# A nanobody against a Hoeflea DUF1737 protein, swap by swap

The surface this nanobody covers combines the face of a helix, exposed strands and neighboring loops. It belongs to a DUF1737 domain-containing protein from Hoeflea, shown here as what may be a single domain.

Target: MKLYRFLTGPDDSAFCHKVSLALSKGWQLHGSPSLSFNAATGLMHCGQAVTKEVEGKAYDPDMKLGDQ

Starting nanobody: QVQLVESGGGLVQAGGSLRLACIASGRTFTIDAMAWFRQAPGKEREFVAAILWFEGSTYYGESVKGRFTISRDNAKNTVYLQMNRLKPEDTAVYFCAAYEGGGYYTTRDKLYDFWGQGTQVTVSS

The two are predicted to dock like this:
Amino acid sequence: MKLYRFLTGPDDSAFCHKVSLALSKGWQLHGSPSLSFNAATGLMHCGQAVTKEVEGKAYDPDMKLGDQ
Amino acid sequence: QVQLVESGGGLVQAGGSLRLACIASGRTFTIDAMAWFRQAPGKEREFVAAILWFEGSTYYGESVKGRFTISRDNAKNTVYLQMNRLKPEDTAVYFCAAYEGGGYYTTRDKLYDFWGQGTQVTVSS
Repeated sequence: MKLYRFLTGPDDSAFCHKVSLALSKGWQLHGSPSLSFNAATGLMHCGQAVTKEVEGKAYDPDMKLGDQ
Repeated sequence: QVQLVESGGGLVQAGGSLRLACIASGRTFTIDAMAWFRQAPGKEREFVAAILWFEGSTYYGESVKGRFTISRDNAKNTVYLQMNRLKPEDTAVYFCAAYEGGGYYTTRDKLYDFWGQGTQVTVSS
């Protein structure tokens, strides 16, 4: 079955490493990244959707997506 | 991959305050949210509070709302739980947990990826 994660983080290398780690585990990019500016904090907020096909498993809401 | 160490527990009289700390180390760039859970003897583990790691939004369980405050110091990779107006029913082992599931956070303890060893908080009447 197919899983979904919306990865988020700062507009620096930490976010790039977060996405790259997910890719290294077999997650795939879904759609374009997003950037939004939070005026209250003065920070850019980055987002990237990723998906993964997991074979031989039914979806279970108790799954830890970080372990997949 | 992520290690969590709690501190700051102890014995305090009802009405008093304590501040817990949780230091994260390792691959902390993977964290989406940090949370505190607590477990009293003979009870299930209960969600206390959460903070989104980067964005900083905070969320609270109903039993602690208005009395407890979660905060973070990103420079120290540390999350704090300020506990005010403590009651005997707040007595529990308090656990720090890290969530890597994506998006925001969850109140479901079984979905948290990393856990600290716990720190005892005892509130005497």

Every complex described is a model, and every binding outcome is a prediction drawn from those models. Numbering runs sequentially along each chain, without an antibody scheme.

Initially, the binder's CDR1 loop meets the target helix around K18, CDR2 covers target G9, P10, L43 and H45, and CDR3 reaches target R5, F6 and the stretch from P61 to D67. Each trial makes swaps in the best binder so far, called the parent sequence.

## Trial 1: L52R and L111R

Under L52R and L111R, predicted binding is essentially unaffected. In CDR2, R52 grazes target T8, where leucine made no steady contact. In CDR3, R111 stays against target D62 and adds a hydrogen bond to the P61 backbone. Binder R108 loses its own bond to P61, and I31 its bond to target K18, so gains and losses may cancel. The parent sequence stands.

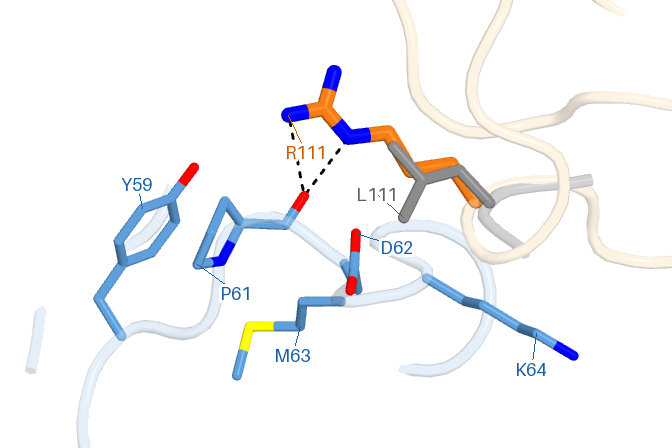
L111R beside target P61, D62 and M63, with the old side chain gray, the new one orange and target residues blue. Throughout, dashed lines are the polar contacts of just the one model drawn; the text goes by what most predictions agree on, which may be fewer bonds.

## Trial 2: L52R and F54Y

The L52R, F54Y form is predicted to grip the target about as tightly as the parent sequence, which is retained. R52 now hydrogen-bonds to target H45. Nearby in CDR2, tyrosine keeps phenylalanine's contact with target G9 and P10 but gives up L43 and H45, perhaps an even exchange.

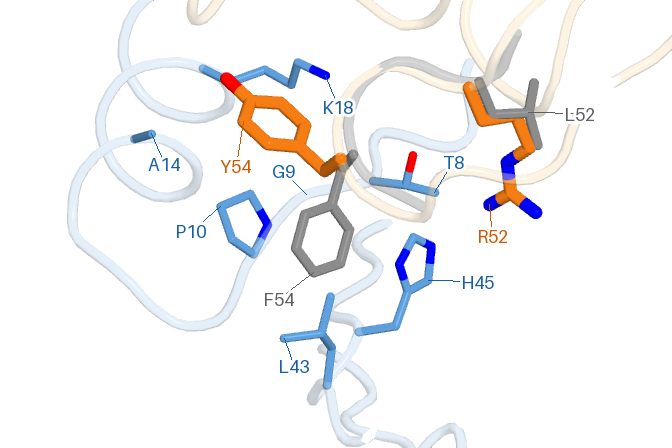
F54Y and L52R near target T8, G9, P10 and H45.

## Trial 3: E100Q and G102L

Together, E100Q and G102L are highly unfavorable for predicted binding, and the binder cannot be placed reliably. In the parent sequence, CDR3's E100 bonds to target R5 through its backbone, while G102 skims R5 and F6. Lost charge or added bulk could be responsible.

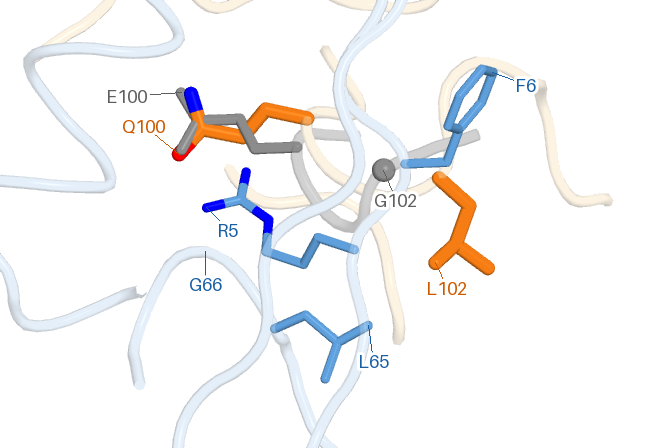
G102L and E100Q near target R5 and F6.

## Trial 4: R27F, D32T and F54M

Summary for R27F, D32T and F54M: a predicted setback. Position 27 only brushes target L21 either way. Neutral T32 cannot keep aspartate's salt bridge to target K18, and M54 holds only P10 of the patch that phenylalanine covered. Both losses plausibly contribute.

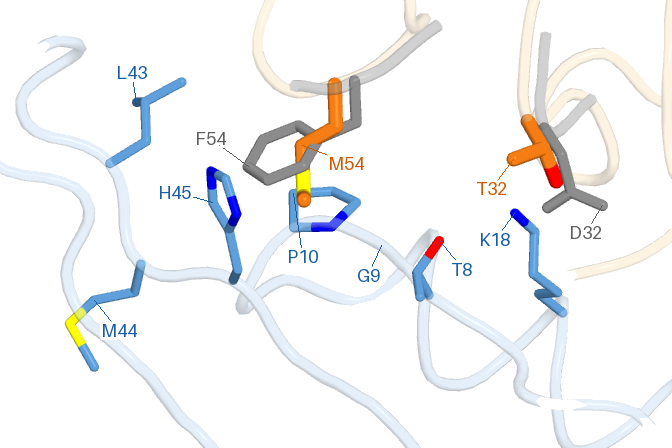
F54M and D32T near target P10, K18 and H45.

## Trial 5: F54Y and R108T

Once F54Y and R108T are in the sequence, affinity is expected to be lower. Y54 again covers just target G9 and P10. Short, uncharged T108 loses arginine's salt bridge to target D62 and its bond to the P61 backbone. This is the likelier cost, since F54Y was tolerated alongside L52R.

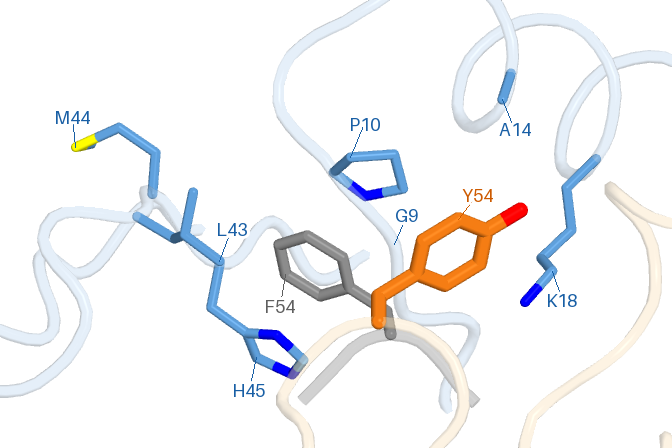
F54Y near target G9, P10, L43 and H45.

## Trial 6: D32E and F54Y

Under D32E and F54Y, predicted binding is better. Glutamate, one methylene longer than aspartate, keeps the salt bridge to target K18 while reaching the strand, where it rests against L7 and T8 and hydrogen-bonds to T8's side chain and backbone. Binder G101 gains a backbone bond to target R5. Y54 behaves as before, suggesting that E32 drives the gain, though it is not tested alone. Both swaps enter the parent sequence.

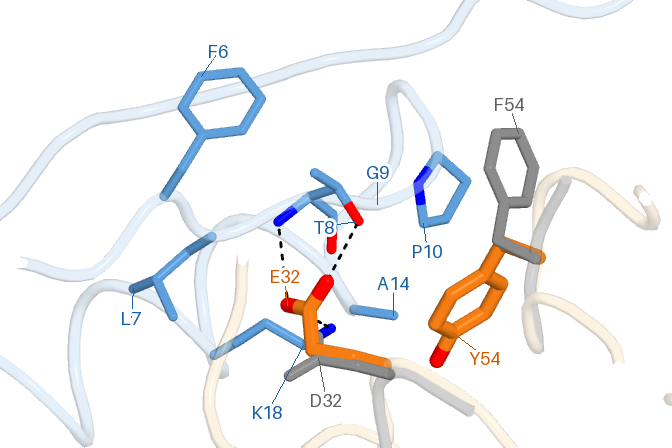
F54Y and D32E near target L7, T8, P10 and K18.

## Trial 7: F29L, G102D and G103V

The F29L, G102D, G103V form grips the target far less tightly in the prediction. On the target helix, leucine keeps A14, H17 and K18 but misses L21. The backbone bond to target F6 shifts from binder position 103 to D102, which also meets L65, while V103 merely leans on F6. Binder E32 loses target L7. Reduced helix coverage and a less flexible CDR3 may both matter.

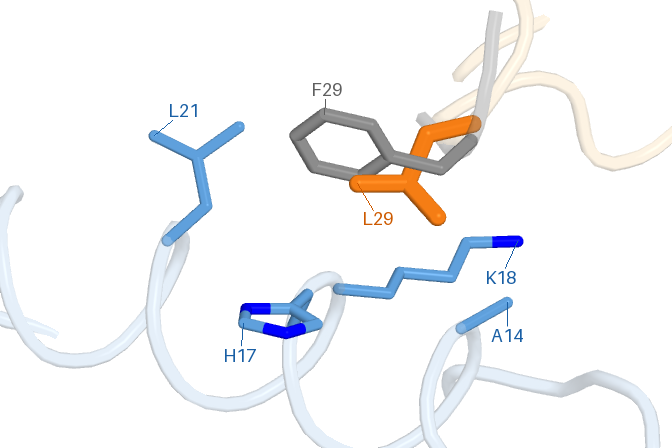
F29L beside target A14, H17, K18 and L21.

## Trial 8: G101Y, K110I and D113Q

G101Y with K110I and D113Q is strongly unfavorable for modeled binding, leaving no trustworthy arrangement of the complex. Tyrosine adds a ring where glycine bonded to target R5, and isoleucine cannot reproduce K110's salt bridge to target D62. Any benefit from removing D113's negative charge near target D67 is hidden.

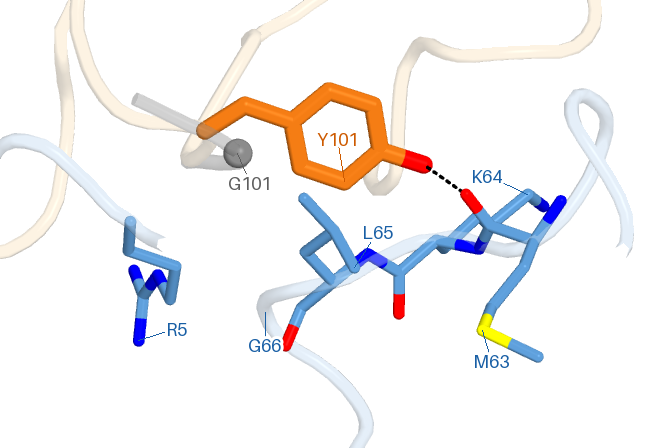
G101Y near target R5, K64 and L65.

## Trial 9: T30S and G101D

Summary for T30S and G101D: a large predicted setback. Serine, like threonine, grazes target K18 and L21. D101 keeps the bond to target R5, adds contact with K64 and L65, and hydrogen-bonds to the L65 and G66 backbone. These contacts do not explain the decline, although glycine may permit a loop shape that aspartate strains.

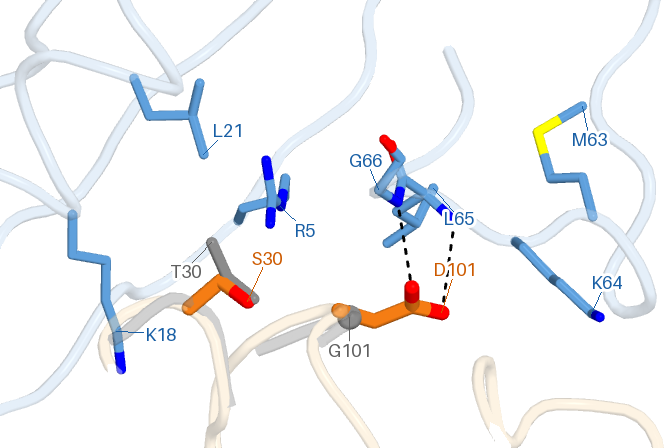
G101D and T30S near target R5, K18, L21 and L65.

## Trial 10: I31D and Y54F

With I31D and Y54F in the sequence, predicted affinity is much lower. D31 preserves the backbone bond to target K18, and F54 extends its coverage to L43, M44 and H45. However, binder E32 no longer lies against target L7 and T8, and G101 loses its bond to R5. An acid next to E32 may unsettle CDR1, but the swaps cannot be separated.

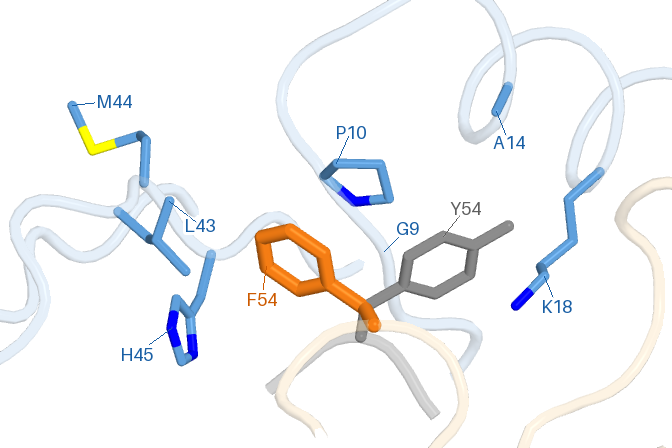
Y54F near target P10, L43, M44 and H45.

## Trial 11: I31V, E32P and G101R

Under I31V, E32P and G101R, predicted binding is far worse, and the binder's position is uncertain. Valine trims a residue whose backbone held target K18, and proline removes the carboxylate linking T8 and K18. Arginine at 101 could also crowd or repel target R5.

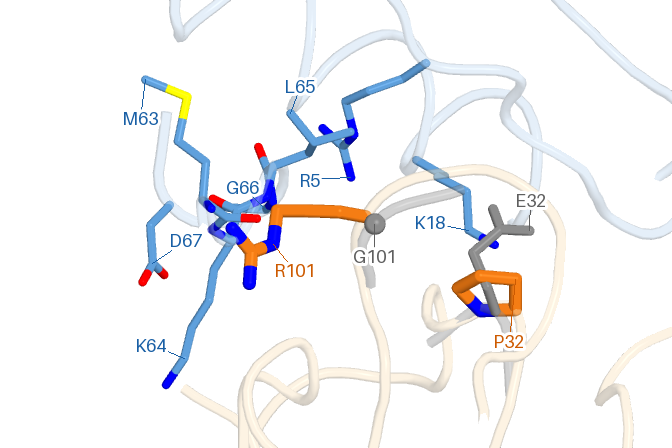
E32P and G101R, overlaid on the parent sequence's pose, near target R5, K18 and L65.

## Trial 12: R108G, K110P and Y112H

The R108G, K110P, Y112H form is expected to grip far more weakly, and no dependable complex emerges. The swaps remove the positive side chains paired with target D62 and alter the residue whose backbone bonded to K64. Lost charge pairing is a plausible cause, as is a reshaped CDR3.

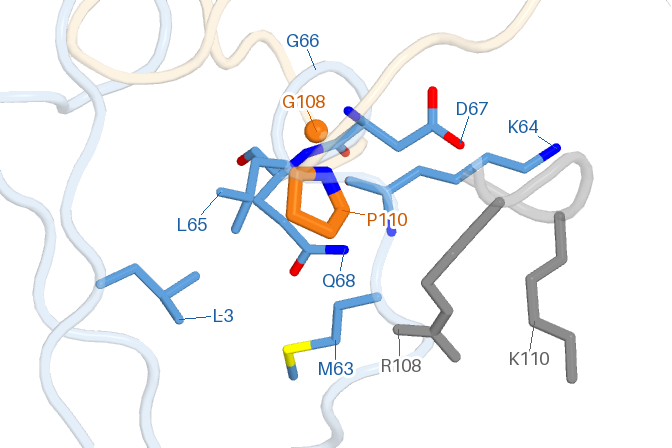
K110P and R108G, overlaid on the parent sequence's pose, near target M63, K64 and D67.

## Trial 13: L52R, L111R and D113E

L52R, L111R and D113E together are favorable for predicted binding. R52 hydrogen-bonds to target T8 and H45, and R111 again takes over the P61 bond from binder R108. Where D113 faced the like charge of target D67, the longer E113 lies against K64 and G66 and bonds to the G66 backbone. Binder Y112 loses its bond to K64.

The arginine pair was neutral in trial 1, so the gain may reflect E113, the presence of E32 and Y54, or both. All three swaps are carried forward.

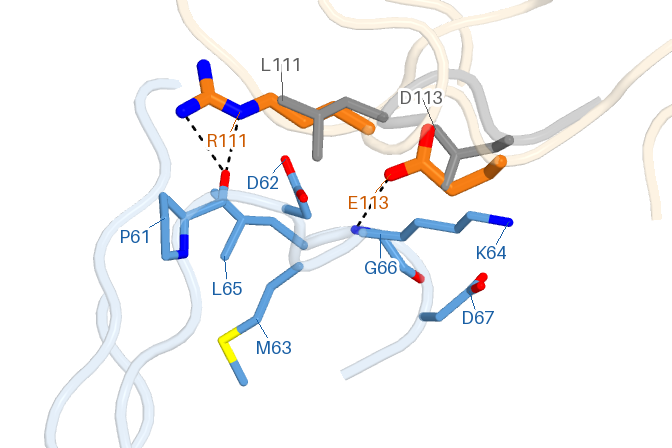
L111R and D113E near target P61, D62, K64 and G66.

## Trial 14: R27K, M34I and E55G

Summary for R27K, M34I and E55G: a predicted improvement. K27 touches target L21 more lightly than arginine did, and position 34 has no steady target contact. G55 gives up glutamate's hydrogen bond to target N38 and most of its contact with H45. Neighboring Y54, however, now reaches target L43 and bonds to the M44 backbone, so glycine may let the ring settle. This variant becomes the parent sequence.

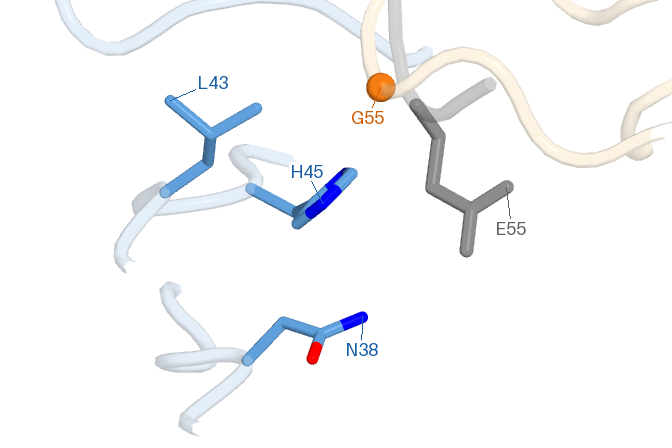
E55G near target N38, L43 and H45.

## Trial 15: E100G, G102S and R108N

Once E100G, G102S and R108N are in place, computed affinity is far lower. G100 keeps the backbone bond to target R5, and S102 adds a bond to the F6 backbone. N108 only hydrogen-bonds to target D62, though binder K110 regains a salt bridge there. Farther away, binder E32 loses its packing against target L7 and T8, and Y54 loses L43, suggesting a shift across the interface.

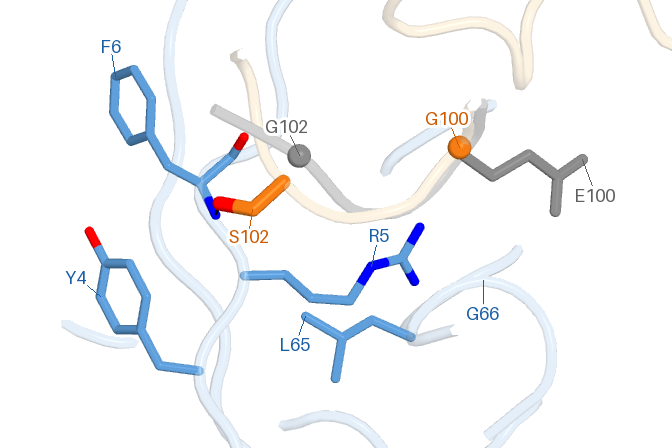
E100G and G102S near target R5 and F6.

## Trial 16: E32D and G103D

Under E32D and G103D, modeled binding is worse. The shorter D32 keeps the salt bridge to target K18 but loses L7 and T8. D103 retains the backbone bond to target F6 and touches T8. Despite small gains elsewhere, binder I31, R52 and G101 lose bonds to target K18, T8 and R5, respectively. The result fits a preference for glutamate at 32, though G103D may contribute.

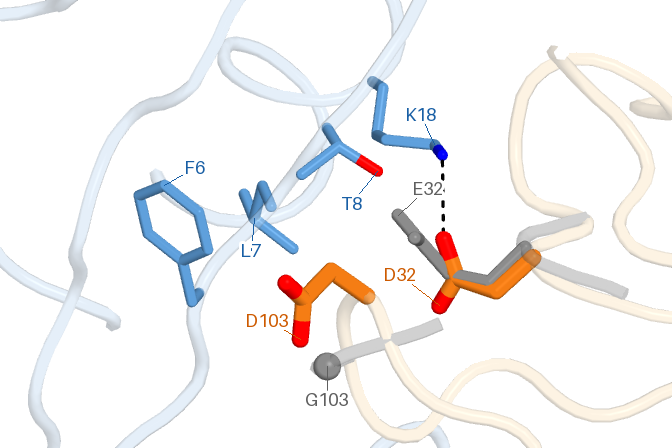
E32D and G103D near target F6, L7, T8 and K18.

## Trial 17: G101F and Y104F

The G101F, Y104F form has a far weaker predicted grip and no convincing placement. Y104, which rested against target T8, loses only its hydroxyl, whereas G101, beside target R5, gains a whole ring. The latter seems the likelier problem, given the other results at 101.

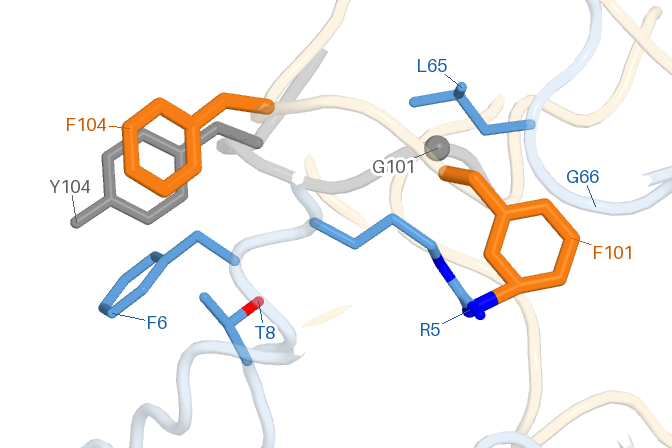
G101F and Y104F near target R5, F6 and T8.

## Trial 18: I31K, Y54S and R111L

I31K, Y54S and R111L are jointly very unfavorable for predicted binding, with the complex left in doubt. Lysine brings positive charge near target K18, serine removes the ring spanning P10, L43 and H45, and leucine cannot make arginine's bond to P61. Any of these could contribute.

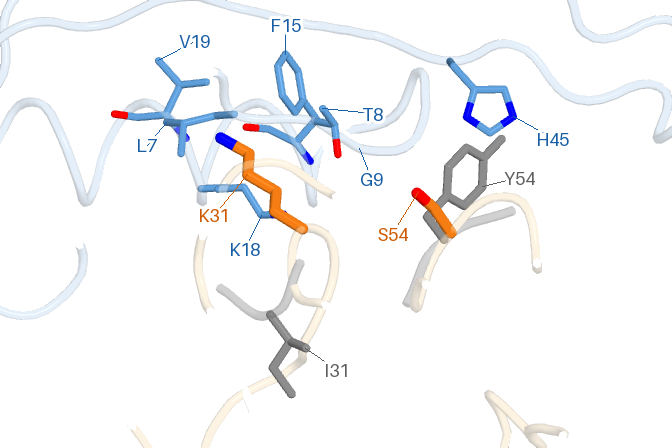
Y54S and I31K, overlaid on the parent sequence's pose, near target G9, K18 and H45.

## Trial 19: Y54G, Y104V and Y112F

Summary for Y54G, Y104V and Y112F: a major predicted setback. G54 only skims target G9 and P10, and V104 loses steady contact with T8. Position 112 grazes target K64 either way. Extra helix contact from binder F29 and E32 apparently cannot replace the missing rings.

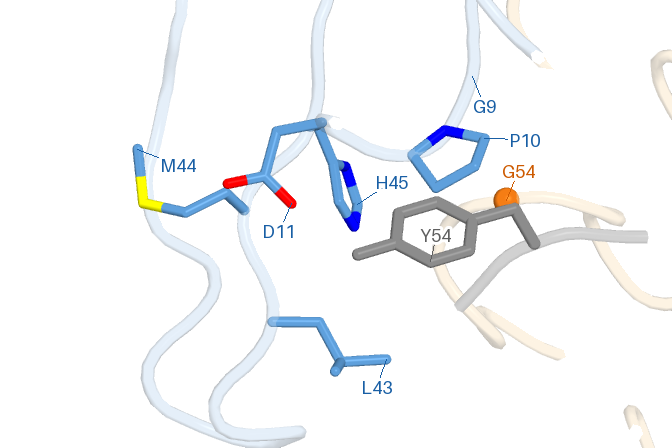
Y54G near target G9, P10, L43 and H45.

## What this target wants from a binder

The best design comes from trial 14 and carries R27K, D32E, M34I, L52R, F54Y, E55G, L111R and D113E. It is predicted to bind far better than the starting nanobody, with a confidently modeled interface.

Final nanobody: QVQLVESGGGLVQAGGSLRLACIASGKTFTIEAIAWFRQAPGKEREFVAAIRWYGGSTYYGESVKGRFTISRDNAKNTVYLQMNRLKPEDTAVYFCAAYEGGGYYTTRDKRYEFWGQGTQVTVSS

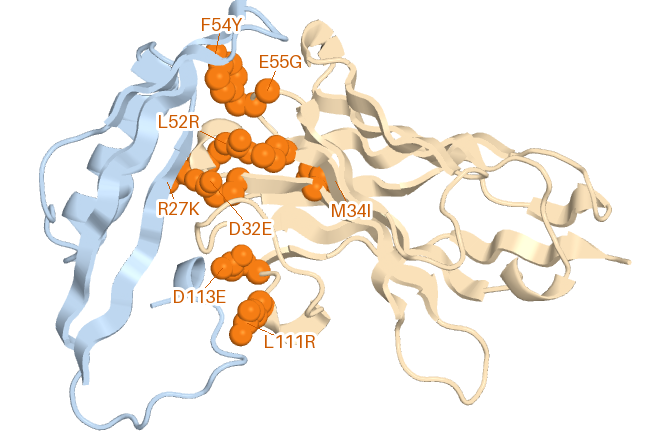
The final complex, with the target pale blue, the binder pale orange and side chains that differ from the start shown as orange spheres.

Because the swaps came in groups, single-position preferences remain inferences. In CDR1, the predictions favor glutamate at 32, long enough to join target T8 and K18, along with phenylalanine at 29 against the helix and isoleucine at 31. In CDR2, they favor arginine at 52 bonding to target T8, and tyrosine at 54 spread over G9, P10, L43 and H45, with glycine beside it.

In CDR3, they favor keeping E100, glycines at 101 to 103 for a close backbone approach to target R5 and F6, and tyrosine at 104 against T8. Positive side chains at 108, 110 and 111 suit the surface around target D62, while glutamate at 113 reaches the G66 backbone.

The predictions argue against adding side chains to the CDR3 glycines, placing a charge at 31, removing the ring at 54 or stripping the positive charge facing target D62, even when a swap makes new contacts of its own.